# Nanobody substitutions against a Photorhabdus molecular chaperone

The surface this nanobody covers is a patch of strands and neighboring loops, with aromatic, aliphatic and charged side chains close together. It belongs to a molecular chaperone from Photorhabdus, and the sequence used here may be just one domain of that protein.

Target sequence: MRIIYINPTQTFELYAAGNIVMPTTHHPNFTIKNNGPAPIRAVNYWSSPFGDYNQYTFIEIQPGETKSLQRLPNPVYFYKVVVINLSGYQYAEAEVTELYPSPHPAL

Starting nanobody: EVQLVESGGGLVQAGESLRLSCAASGSLSNVLWIGWYRQPPGKQREGVAAIDRDGNTAYAESVKGRFAISKANAKNTVYLQMNSLRPEDTAVYYCKVRRVFGSYWGQGTQVTVSS

Computed backbone of the complex, before any changes:
Amino acid sequence: MRIIYINPTQTFELYAAGNIVMPTTHHPNFTIKNNGPAPIRAVNYWSSPFGDYNQYTFIEIQPGETKSLQRLPNPVYFYKVVVINLSGYQYAEAEVTELYPSPHPAL
Amino acid sequence: EVQLVESGGGLVQAGESLRLSCAASGSLSNVLWIGWYRQPPGKQREGVAAIDRDGNTAYAESVKGRFAISKANAKNTVYLQMNSLRPEDTAVYYCKVRRVFGSYWGQGTQVTVSS
């Protein structure tokens, strides 16, 4: 668990990993508690070896809420997560916990 | 900041070889890979080859076995050796540096392969 601080309108670069050789599911899920006062959005992205990052999904977390952002279930070459402060005037403090889920297919 | 200068393009006959160079200047820390893209006439830009900081390489299927990417450690220079060139390899070739956050592109070098 770590605490991050995000200035108004800032995009915080929380996580990035990958390589050009082999795709993997070995990326963390994030549980994020927003201590406020600003609302925040966490977004994850993936890419092929040569492609640009594509958004997979996002969560929006209001002050006082705790939500989890799950990684892609499929192997990807590159993966990143950002946290965006949605306020123009307020900072955001968030508690971030990462957990690596098993690479077990659900099908 | 990173600046990229490509060289080595030109006009060649089918079956011949060319070697492209990409000279990088500036800070190369936090680089994921350096590689080559190409844009054929009237088509979208496509990936060709890349080499990462560990020396691993990746290639587009259309160039595997014909193209080889390498890196000169002392010169911050990446090379693309293009053998057995075909008319369909005609394109503007771009060097690209991909960082964890952000990318840089060269201005491109023209490669023309006549039949």
């Amino acid at each position: 668990m770590r605490i991050i601080y995000i200035n108004p309108t800032q995009t915080f670069e929380l996580y990035a990993a990958g390589n050009i050789v082999m795709p993997t599911t070995h990326h963390p899920n994030f549980t994020i508690k927003n201590n406020g006062p600003a609302p925040i959005r966490a977004v994850n992205y993936w890419s092929s070896p040569f492609g640009d990052y594509n958004q997979y999904t996002f969560i929006e977390i209001q002050p006082g809420e705790t939500k989890s952002l799950q990684r892609l279930p499929n192997p990807v070459y590159f993966y990143k997560v950002v946290v965006i402060n949605l306020s123009g005037y307020q900072y955001a403090e968030a508690e971030v916990t990462e957990l690596y889920p098993s690479p077990h297919p659900a099908l | 900041e990173v600046q990229l200068v490509e060289s080595g393009g030109g006009l060649v006959q089918a079956g011949e070889s060319l070697r492209l160079s990409c000279a990088a200047s500036g800070s190369l820390s936090n680089v994921l890979w350096i590689g080559w893209y190409r844009q054929p006439p009237g088509k979208q830009r496509e990936g060709v080859a890349a080499i990462d900081r560990d020396g691993n390489t990746a290639y587009a299927e259309s160039v595997k076995g014909r193209f080889a990417i390498s890196k000169a450690n002392a010169k911050n220079t990446v090379y693309l050796q293009m053998n057995s060139l075909r008319p369909e390899d005609t394109a503007v070739y771009y060097c690209k540096v991909r960082r964890v956050f952000g990318s840089y592109w060269g201005q491109g070098t023209q490669v023309t392969v006549s039949s």

All structures here are modeled, and every verdict on binding is a prediction drawn from those models, not a measurement. Residues are numbered sequentially along each chain, without an antibody numbering scheme. Each design is built on and compared with the parent, meaning the best sequence up to that point.

## Arg98Gln

The binder's Arg98, in CDR3, hydrogen-bonds to target Ser47 and lies against Tyr53 and Phe78. Replacing it with glutamine is predicted to be harmful. The complex cannot be placed reliably, but a shorter, neutral side chain plausibly struggles to reach both the serine and the rings.

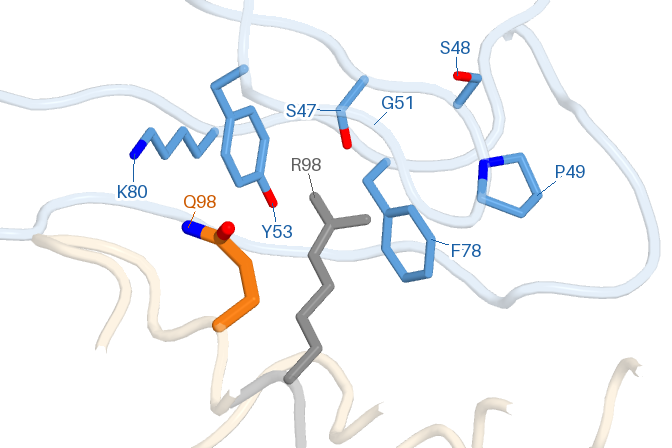
Arg98Gln near target Ser47, Tyr53 and Phe78, with the old side chain in gray, the new one in orange and target residues in blue. Dashes in these pictures mark polar contacts in a single prediction; some don't hold up in repeat predictions, and the text doesn't count them.

## Ala58Leu

In CDR2, the binder's Ala58 touches target Ile20. The predicted effect of leucine here is positive, and this design becomes the parent. Leu58 keeps Ile20 and also reaches Pro49 and Phe50, probably filling nonpolar space that a methyl group leaves open.

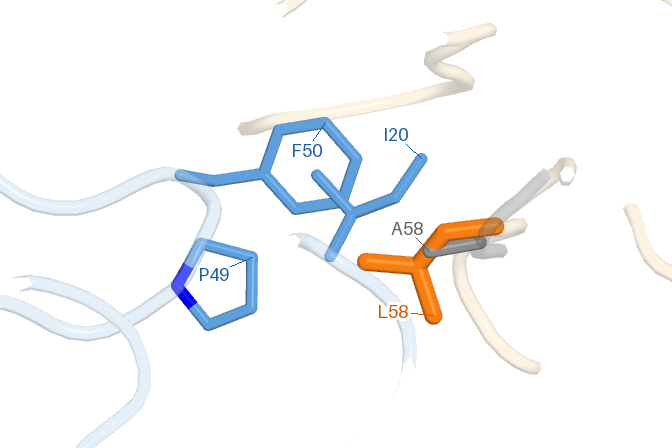
Ala58Leu beside target Ile20, Pro49 and Phe50.

## Leu32Phe, Leu58Ser and Arg98Phe

The binder's Leu32, in CDR1, rests on target Phe78, and Leu58 covers Ile20, Pro49 and Phe50. In this parent, Arg98 hydrogen-bonds to target Ser47, Tyr53 and the Pro49 backbone while packing against Tyr53 and Phe78.

Together, the substitutions are predicted to be severely damaging. No dependable pose emerges. Serine gives up nonpolar bulk and phenylalanine lacks arginine's hydrogen-bond donors, but the blame cannot be divided among the three.

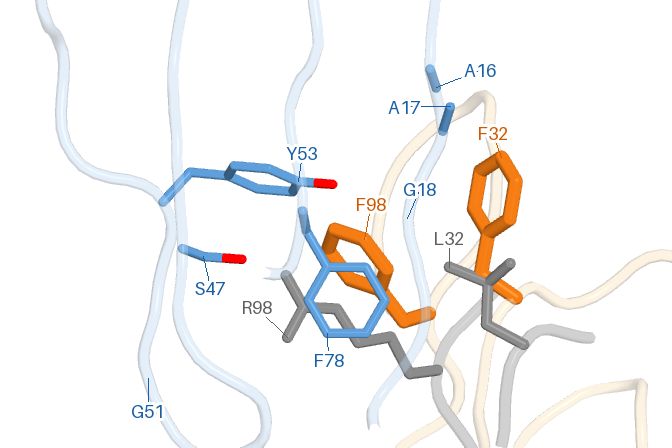
Arg98Phe and Leu32Phe near target Ser47, Tyr53 and Phe78.

## Phe101Tyr

The binder's Phe101, in CDR3, lies across target Glu13, Tyr15, Ala16 and Lys80. Tyrosine adds only a hydroxyl, yet its predicted effect is negative. The pose is too uncertain to give new contacts, though a polar tip may be awkward to accommodate against these strands.

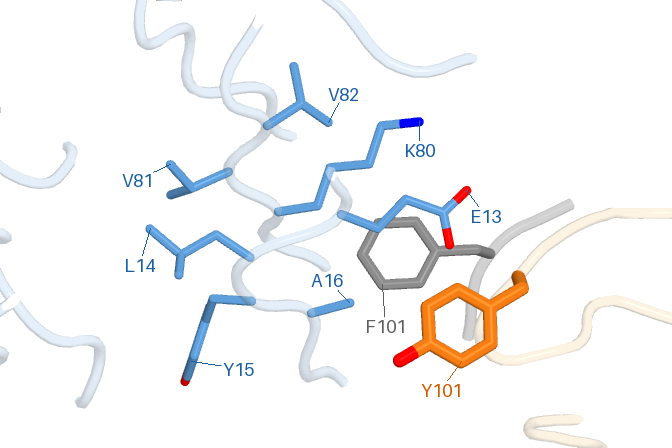
Phe101Tyr laid onto the parent's pose, near target Glu13, Tyr15, Ala16 and Lys80.

## Phe101Val

Valine replaces the same binder ring, which spans target Glu13, Tyr15, Ala16 and Lys80. This is predicted to be harmful. Val101 touches only Glu13, suggesting that it is too short to cover the patch. Binder Arg98 also trades its hydrogen bond to target Tyr53 for one to the Gly51 backbone.

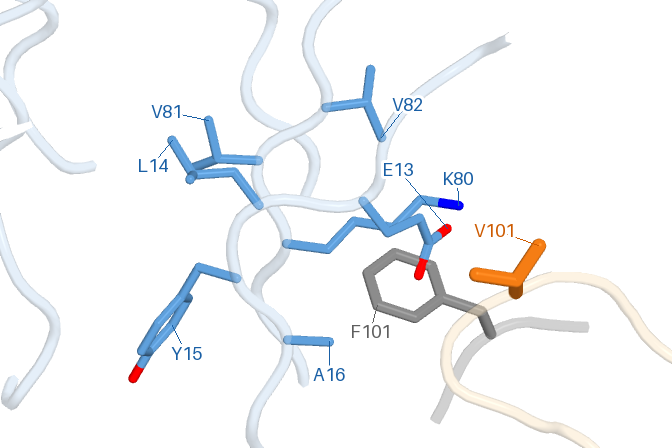
Phe101Val facing target Glu13, Tyr15, Ala16 and Lys80.

## Leu32Val

The binder's Leu32 packs against target Phe78. Shortening it to valine is predicted to be harmless, with no gain, so the parent stays. Val32 still meets Phe78, and that contact apparently does not need leucine's full length.

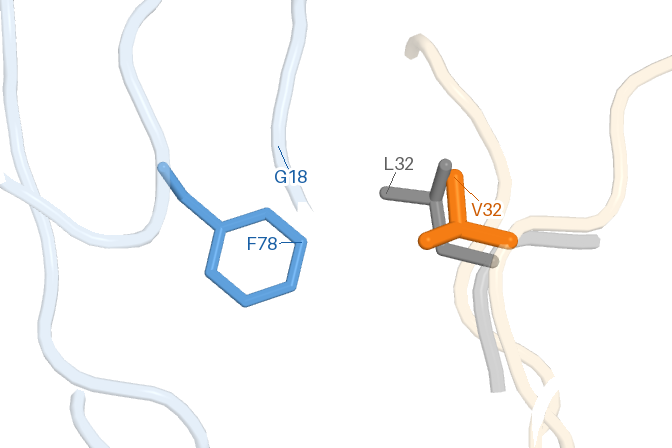
Leu32Val next to target Gly18 and Phe78.

## Ala50His, Leu58Tyr and Arg98Gln

In CDR2, the binder's Ala50 touches target Phe50, and Leu58 covers Ile20, Pro49 and Phe50. Arg98 engages target Ser47, Pro49, Tyr53 and Phe78. The combination is predicted to be damaging, and the model settles on no trustworthy arrangement. Arg98Gln is unfavorable alone and could account for this, so the result says little about the two new rings.

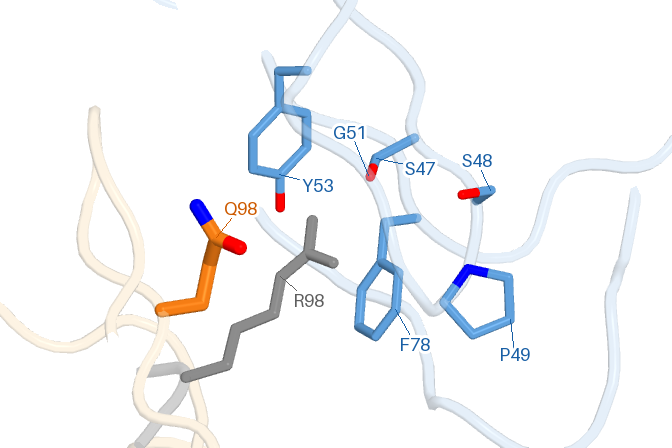
Arg98Gln near target Ser47, Pro49, Tyr53 and Phe78.

## Asn56Leu

The binder's Asn56, in CDR2, sits against target Val21. Leucine is predicted to be tolerated without improving on the parent, and it is not kept. Leu56 makes the same contact, so extra hydrophobicity seems to buy little here. Elsewhere, binder Trp33 gains a hydrogen bond to the target's Pro49 backbone, while Arg98 loses its bond to Tyr53.

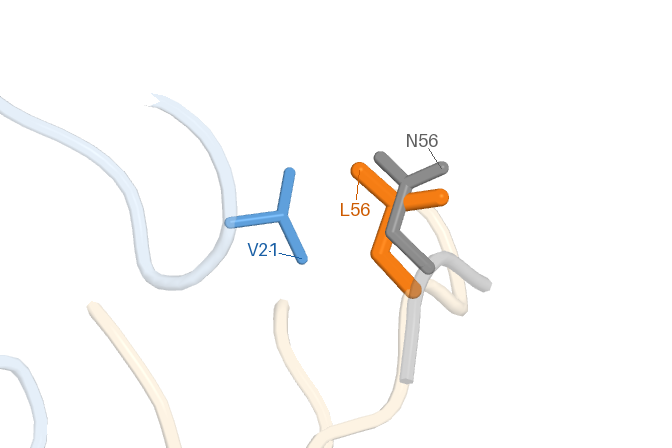
Asn56Leu beside target Val21.

## Leu32Glu

Glutamate puts a charge where the binder's Leu32 touches target Phe78. The substitution is predicted to be advantageous and is carried forward.

Glu32 retains Phe78 and both packs against and hydrogen-bonds to target Tyr53. Its methylenes probably stand in for leucine, while its carboxylate offers a polar interaction that neither leucine nor valine can make.

Other contacts shift too, and may contribute. Binder Trp33, Asp52 and Arg98 gain hydrogen bonds to the backbones of target Pro49, Ile20 and Gly51, respectively. Arg98 loses its hydrogen bond to Tyr53, and binder Phe101 leaves target Ala16.

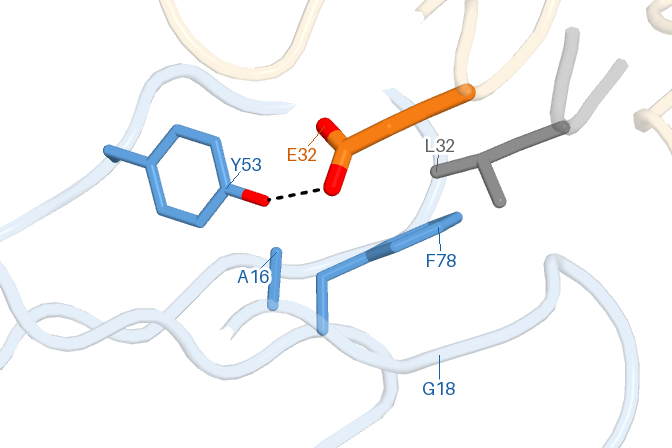
Leu32Glu near target Tyr53 and Phe78.

## Arg99Leu, Phe101Ile and Ser103Lys

All three positions are in the binder's CDR3. Arg99 and Ser103 have no consistent target partners, while Phe101 now lies on target Thr11, Glu13 and Val82. The set is predicted to be helpful, and all three substitutions pass into the new parent.

Leu99 only grazes target Tyr53, and Ile101 keeps the ring's partners. Lys103 packs against the target's Asp52 and forms a salt bridge with it, while binder Trp33 picks up target Phe50. The added charge pair is an appealing explanation, but none of these substitutions is tested alone.

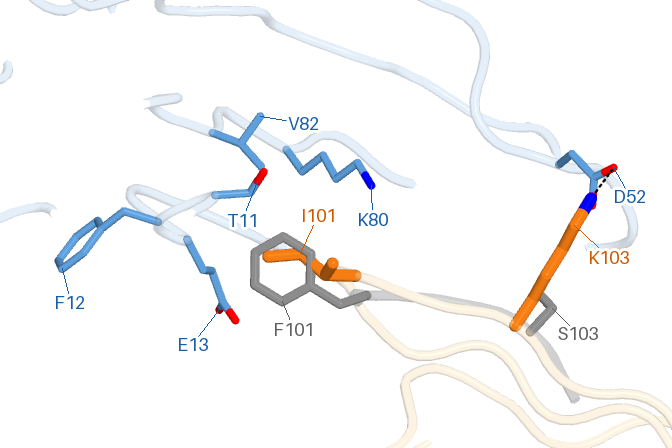
Phe101Ile and Ser103Lys with target Thr11, Glu13, Asp52 and Val82.

## Ile101Gln

The binder's Ile101 covers target Thr11, Glu13 and Val82. With glutamine, the predicted effect is negative. Gln101 still touches Thr11 and Glu13, and it hydrogen-bonds to Glu13 and the Thr11 backbone, but Val82 drops out. Those bonds probably fail to repay the lost nonpolar contact and the cost of taking an amide out of water.

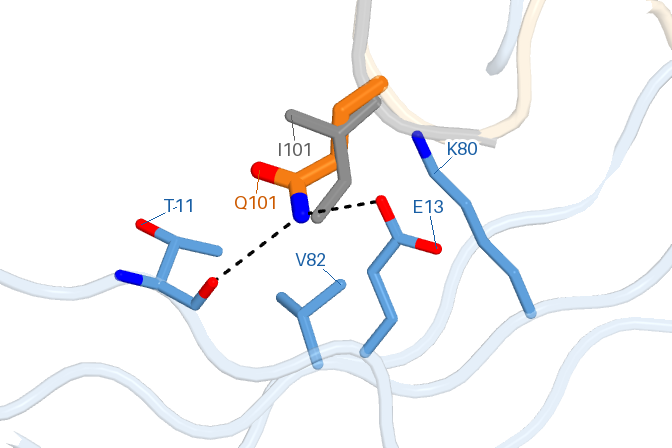
Ile101Gln near target Thr11, Glu13 and Val82.

## Ile101Tyr

Here tyrosine takes the place of binder Ile101 against target Thr11, Glu13 and Val82. It is predicted to be very harmful. Tyr101 touches only Thr11. Since phenylalanine can reach all three residues, the trouble more likely comes from the hydroxyl's added length and polarity than from the ring itself.

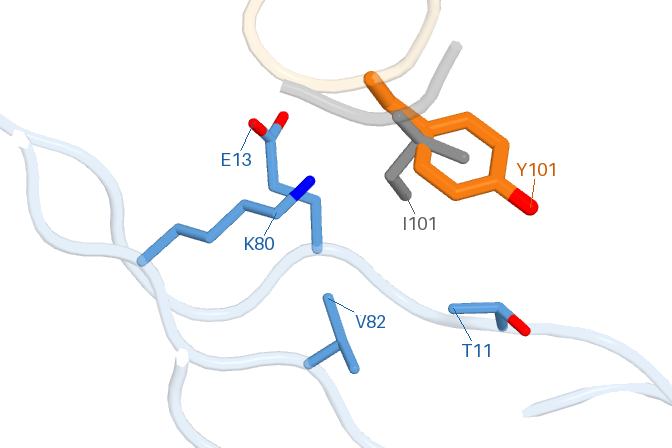
Ile101Tyr facing target Thr11, Glu13 and Val82.

## Arg53Lys

The binder's Arg53, in CDR2, makes no lasting contact with the target. A swap to lysine is predicted to be neutral, leaving the parent in place. Lys53 finds no steady partner either, and keeping the charge at an unengaged position would be expected to change little.

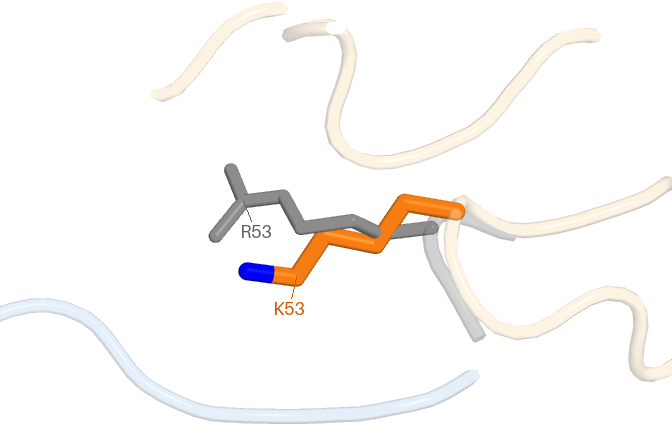
Arg53Lys, with no target residue close enough to be drawn.

## Asp52Phe

The binder's own Asp52, in CDR2, packs against target Ile20 and hydrogen-bonds to its backbone. Phenylalanine has a strongly negative predicted effect. There is no reliable pose to inspect, but the ring cannot make that hydrogen bond and may crowd the target loop.

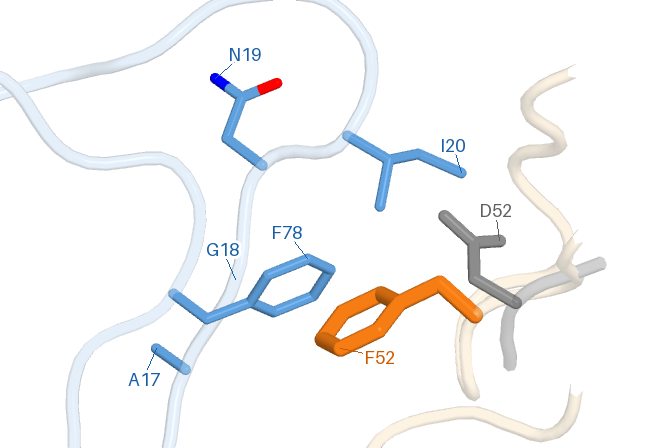
Binder Asp52Phe near target Asn19, Ile20 and Phe78.

## Asp52Glu

Glutamate lengthens binder Asp52 by one methylene where it meets the side chain and backbone of target Ile20. This is predicted to be highly damaging. Glu52 keeps both interactions and adds target Asn19, so the contacts do not explain the loss. One possibility is that the longer side chain makes the bond only with strain.

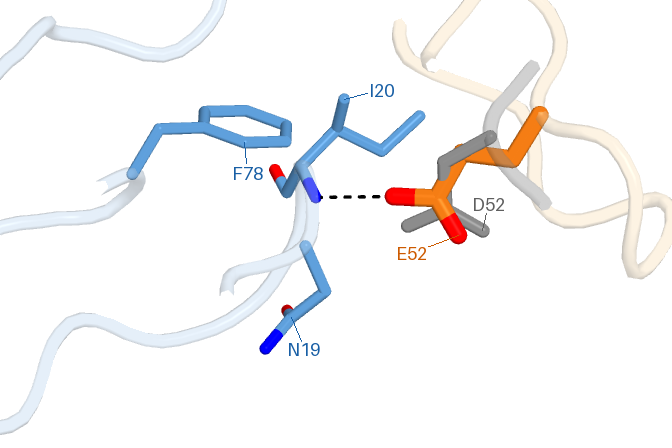
Binder Asp52Glu beside target Asn19 and Ile20.

## Ile51Val

In CDR2, the binder's Ile51 just brushes target Ile20. Trimming it to valine is predicted to be harmless but no better, and the parent is retained. Val51 makes the same faint contact, so the missing carbon probably does little at the interface.

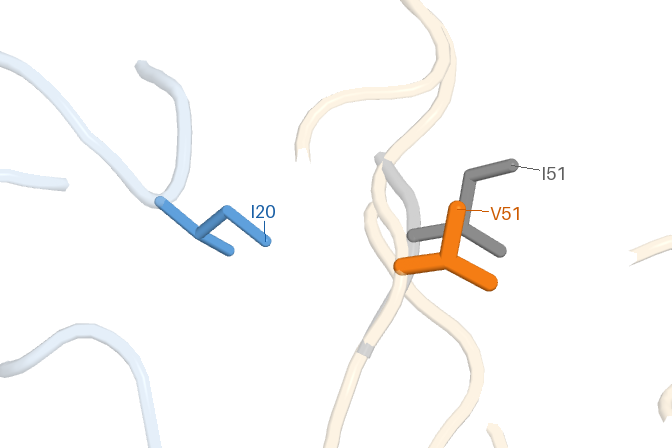
Ile51Val near target Ile20.

## Arg98Ser

The binder's Arg98 now hydrogen-bonds to target Ser47 and the Gly51 backbone, and it lies against Tyr53 and Phe78. The predicted effect of serine is sharply negative.

Ser98 hardly reaches target Tyr53 and Lys80. Binder Glu32 loses Tyr53 and meets Ala16 instead, binder Val100 gains Tyr45 and Tyr53, and binder Asn56 loses Ile20. Arginine therefore seems to hold its neighbors in position as well as making its own contacts.

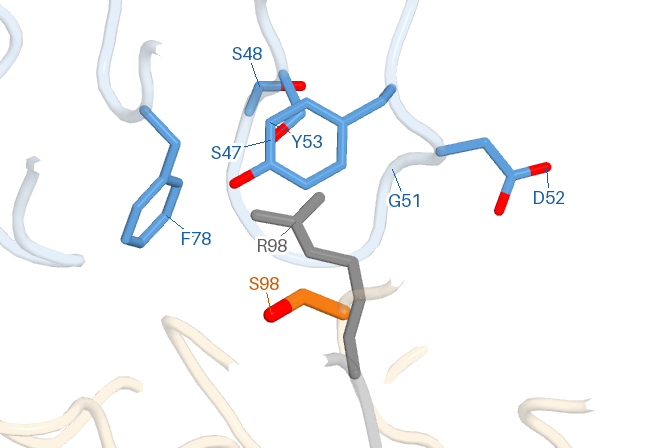
Arg98Ser near target Ser47, Gly51, Tyr53 and Phe78.

## Asp52Ser

Serine offers a small hydroxyl where binder Asp52 packs on target Ile20 and bonds to its backbone. The change is predicted to be very harmful. Ser52 keeps the packing without the hydrogen bond, and binder Asn56 loses its contact with Ile20. Taken with phenylalanine and glutamate, this suggests that the site needs both aspartate's carboxylate and its particular length.

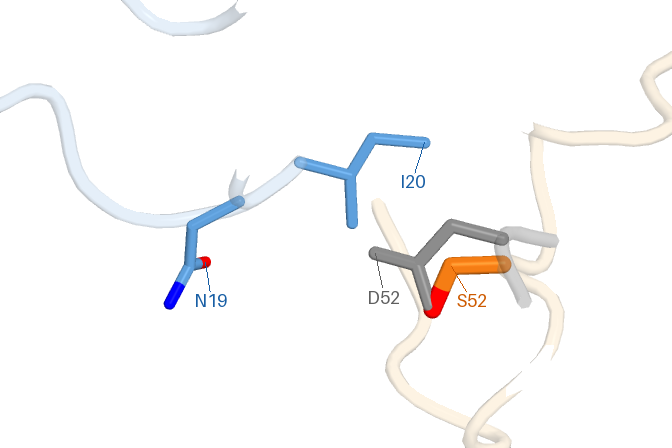
Binder Asp52Ser beside target Asn19 and Ile20.

## Val100Arg

The binder's Val100, in CDR3, packs against target Glu13, Ala16 and Lys80, and its backbone hydrogen-bonds to Lys80. Arginine is predicted to be severely damaging. Arg100 forms a salt bridge with Glu13 and keeps Ala16 and the backbone bond, but it no longer packs on Lys80, and binder Ile101 loses target Val82. The charge pair apparently cannot offset the disturbed fit of the loop.

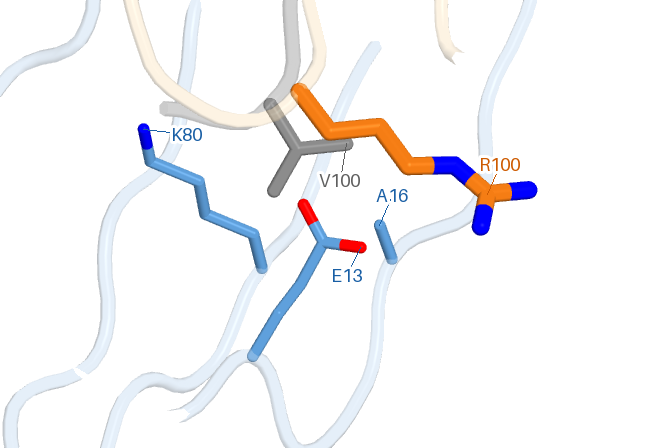
Val100Arg near target Glu13, Ala16 and Lys80.

## The best design and what this target wants

The best design carries Leu32Glu, Ala58Leu, Arg99Leu, Phe101Ile and Ser103Lys. It is predicted to bind far better than the starting nanobody, and its interface is modeled with confidence.

Final nanobody: EVQLVESGGGLVQAGESLRLSCAASGSLSNVEWIGWYRQPPGKQREGVAAIDRDGNTLYAESVKGRFAISKANAKNTVYLQMNSLRPEDTAVYYCKVRLVIGKYWGQGTQVTVSS

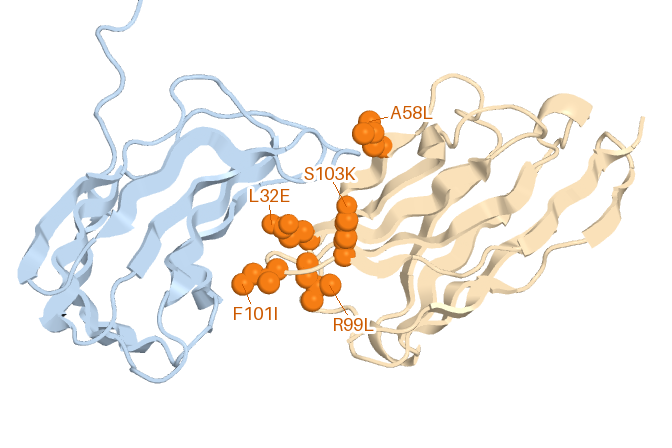
The final complex, with the target in pale blue, the binder in pale orange and side chains that differ from the start as orange spheres.

Around target Ile20, Pro49 and Phe50, the predictions favor nonpolar cover from binder Leu58, with Asp52 bonding to the Ile20 backbone. Binder Trp33, Tyr37 and Ala50 also contact this region, though none is varied alone.

At target Tyr53 and Phe78, they favor side chains that pack and hydrogen-bond at once: glutamate at binder position 32 and arginine at 98, which also reaches Ser47 and Gly51. The target's Asp52 pairs with binder Lys96 and Lys103, although their separate contributions are unknown.

Along the target strands, the preference is for valine at binder position 100 and a nonpolar residue at 101 that reaches far enough, such as isoleucine or phenylalanine. Binder positions 51, 53 and 56 accept the replacements tried without predicted gain.

The predictions argue against shortening binder Arg98, replacing binder Asp52 even with glutamate, or putting valine, glutamine or tyrosine at 101. They also disfavor trading close packing for a new polar contact, as Gln101 and Arg100 do with target Glu13.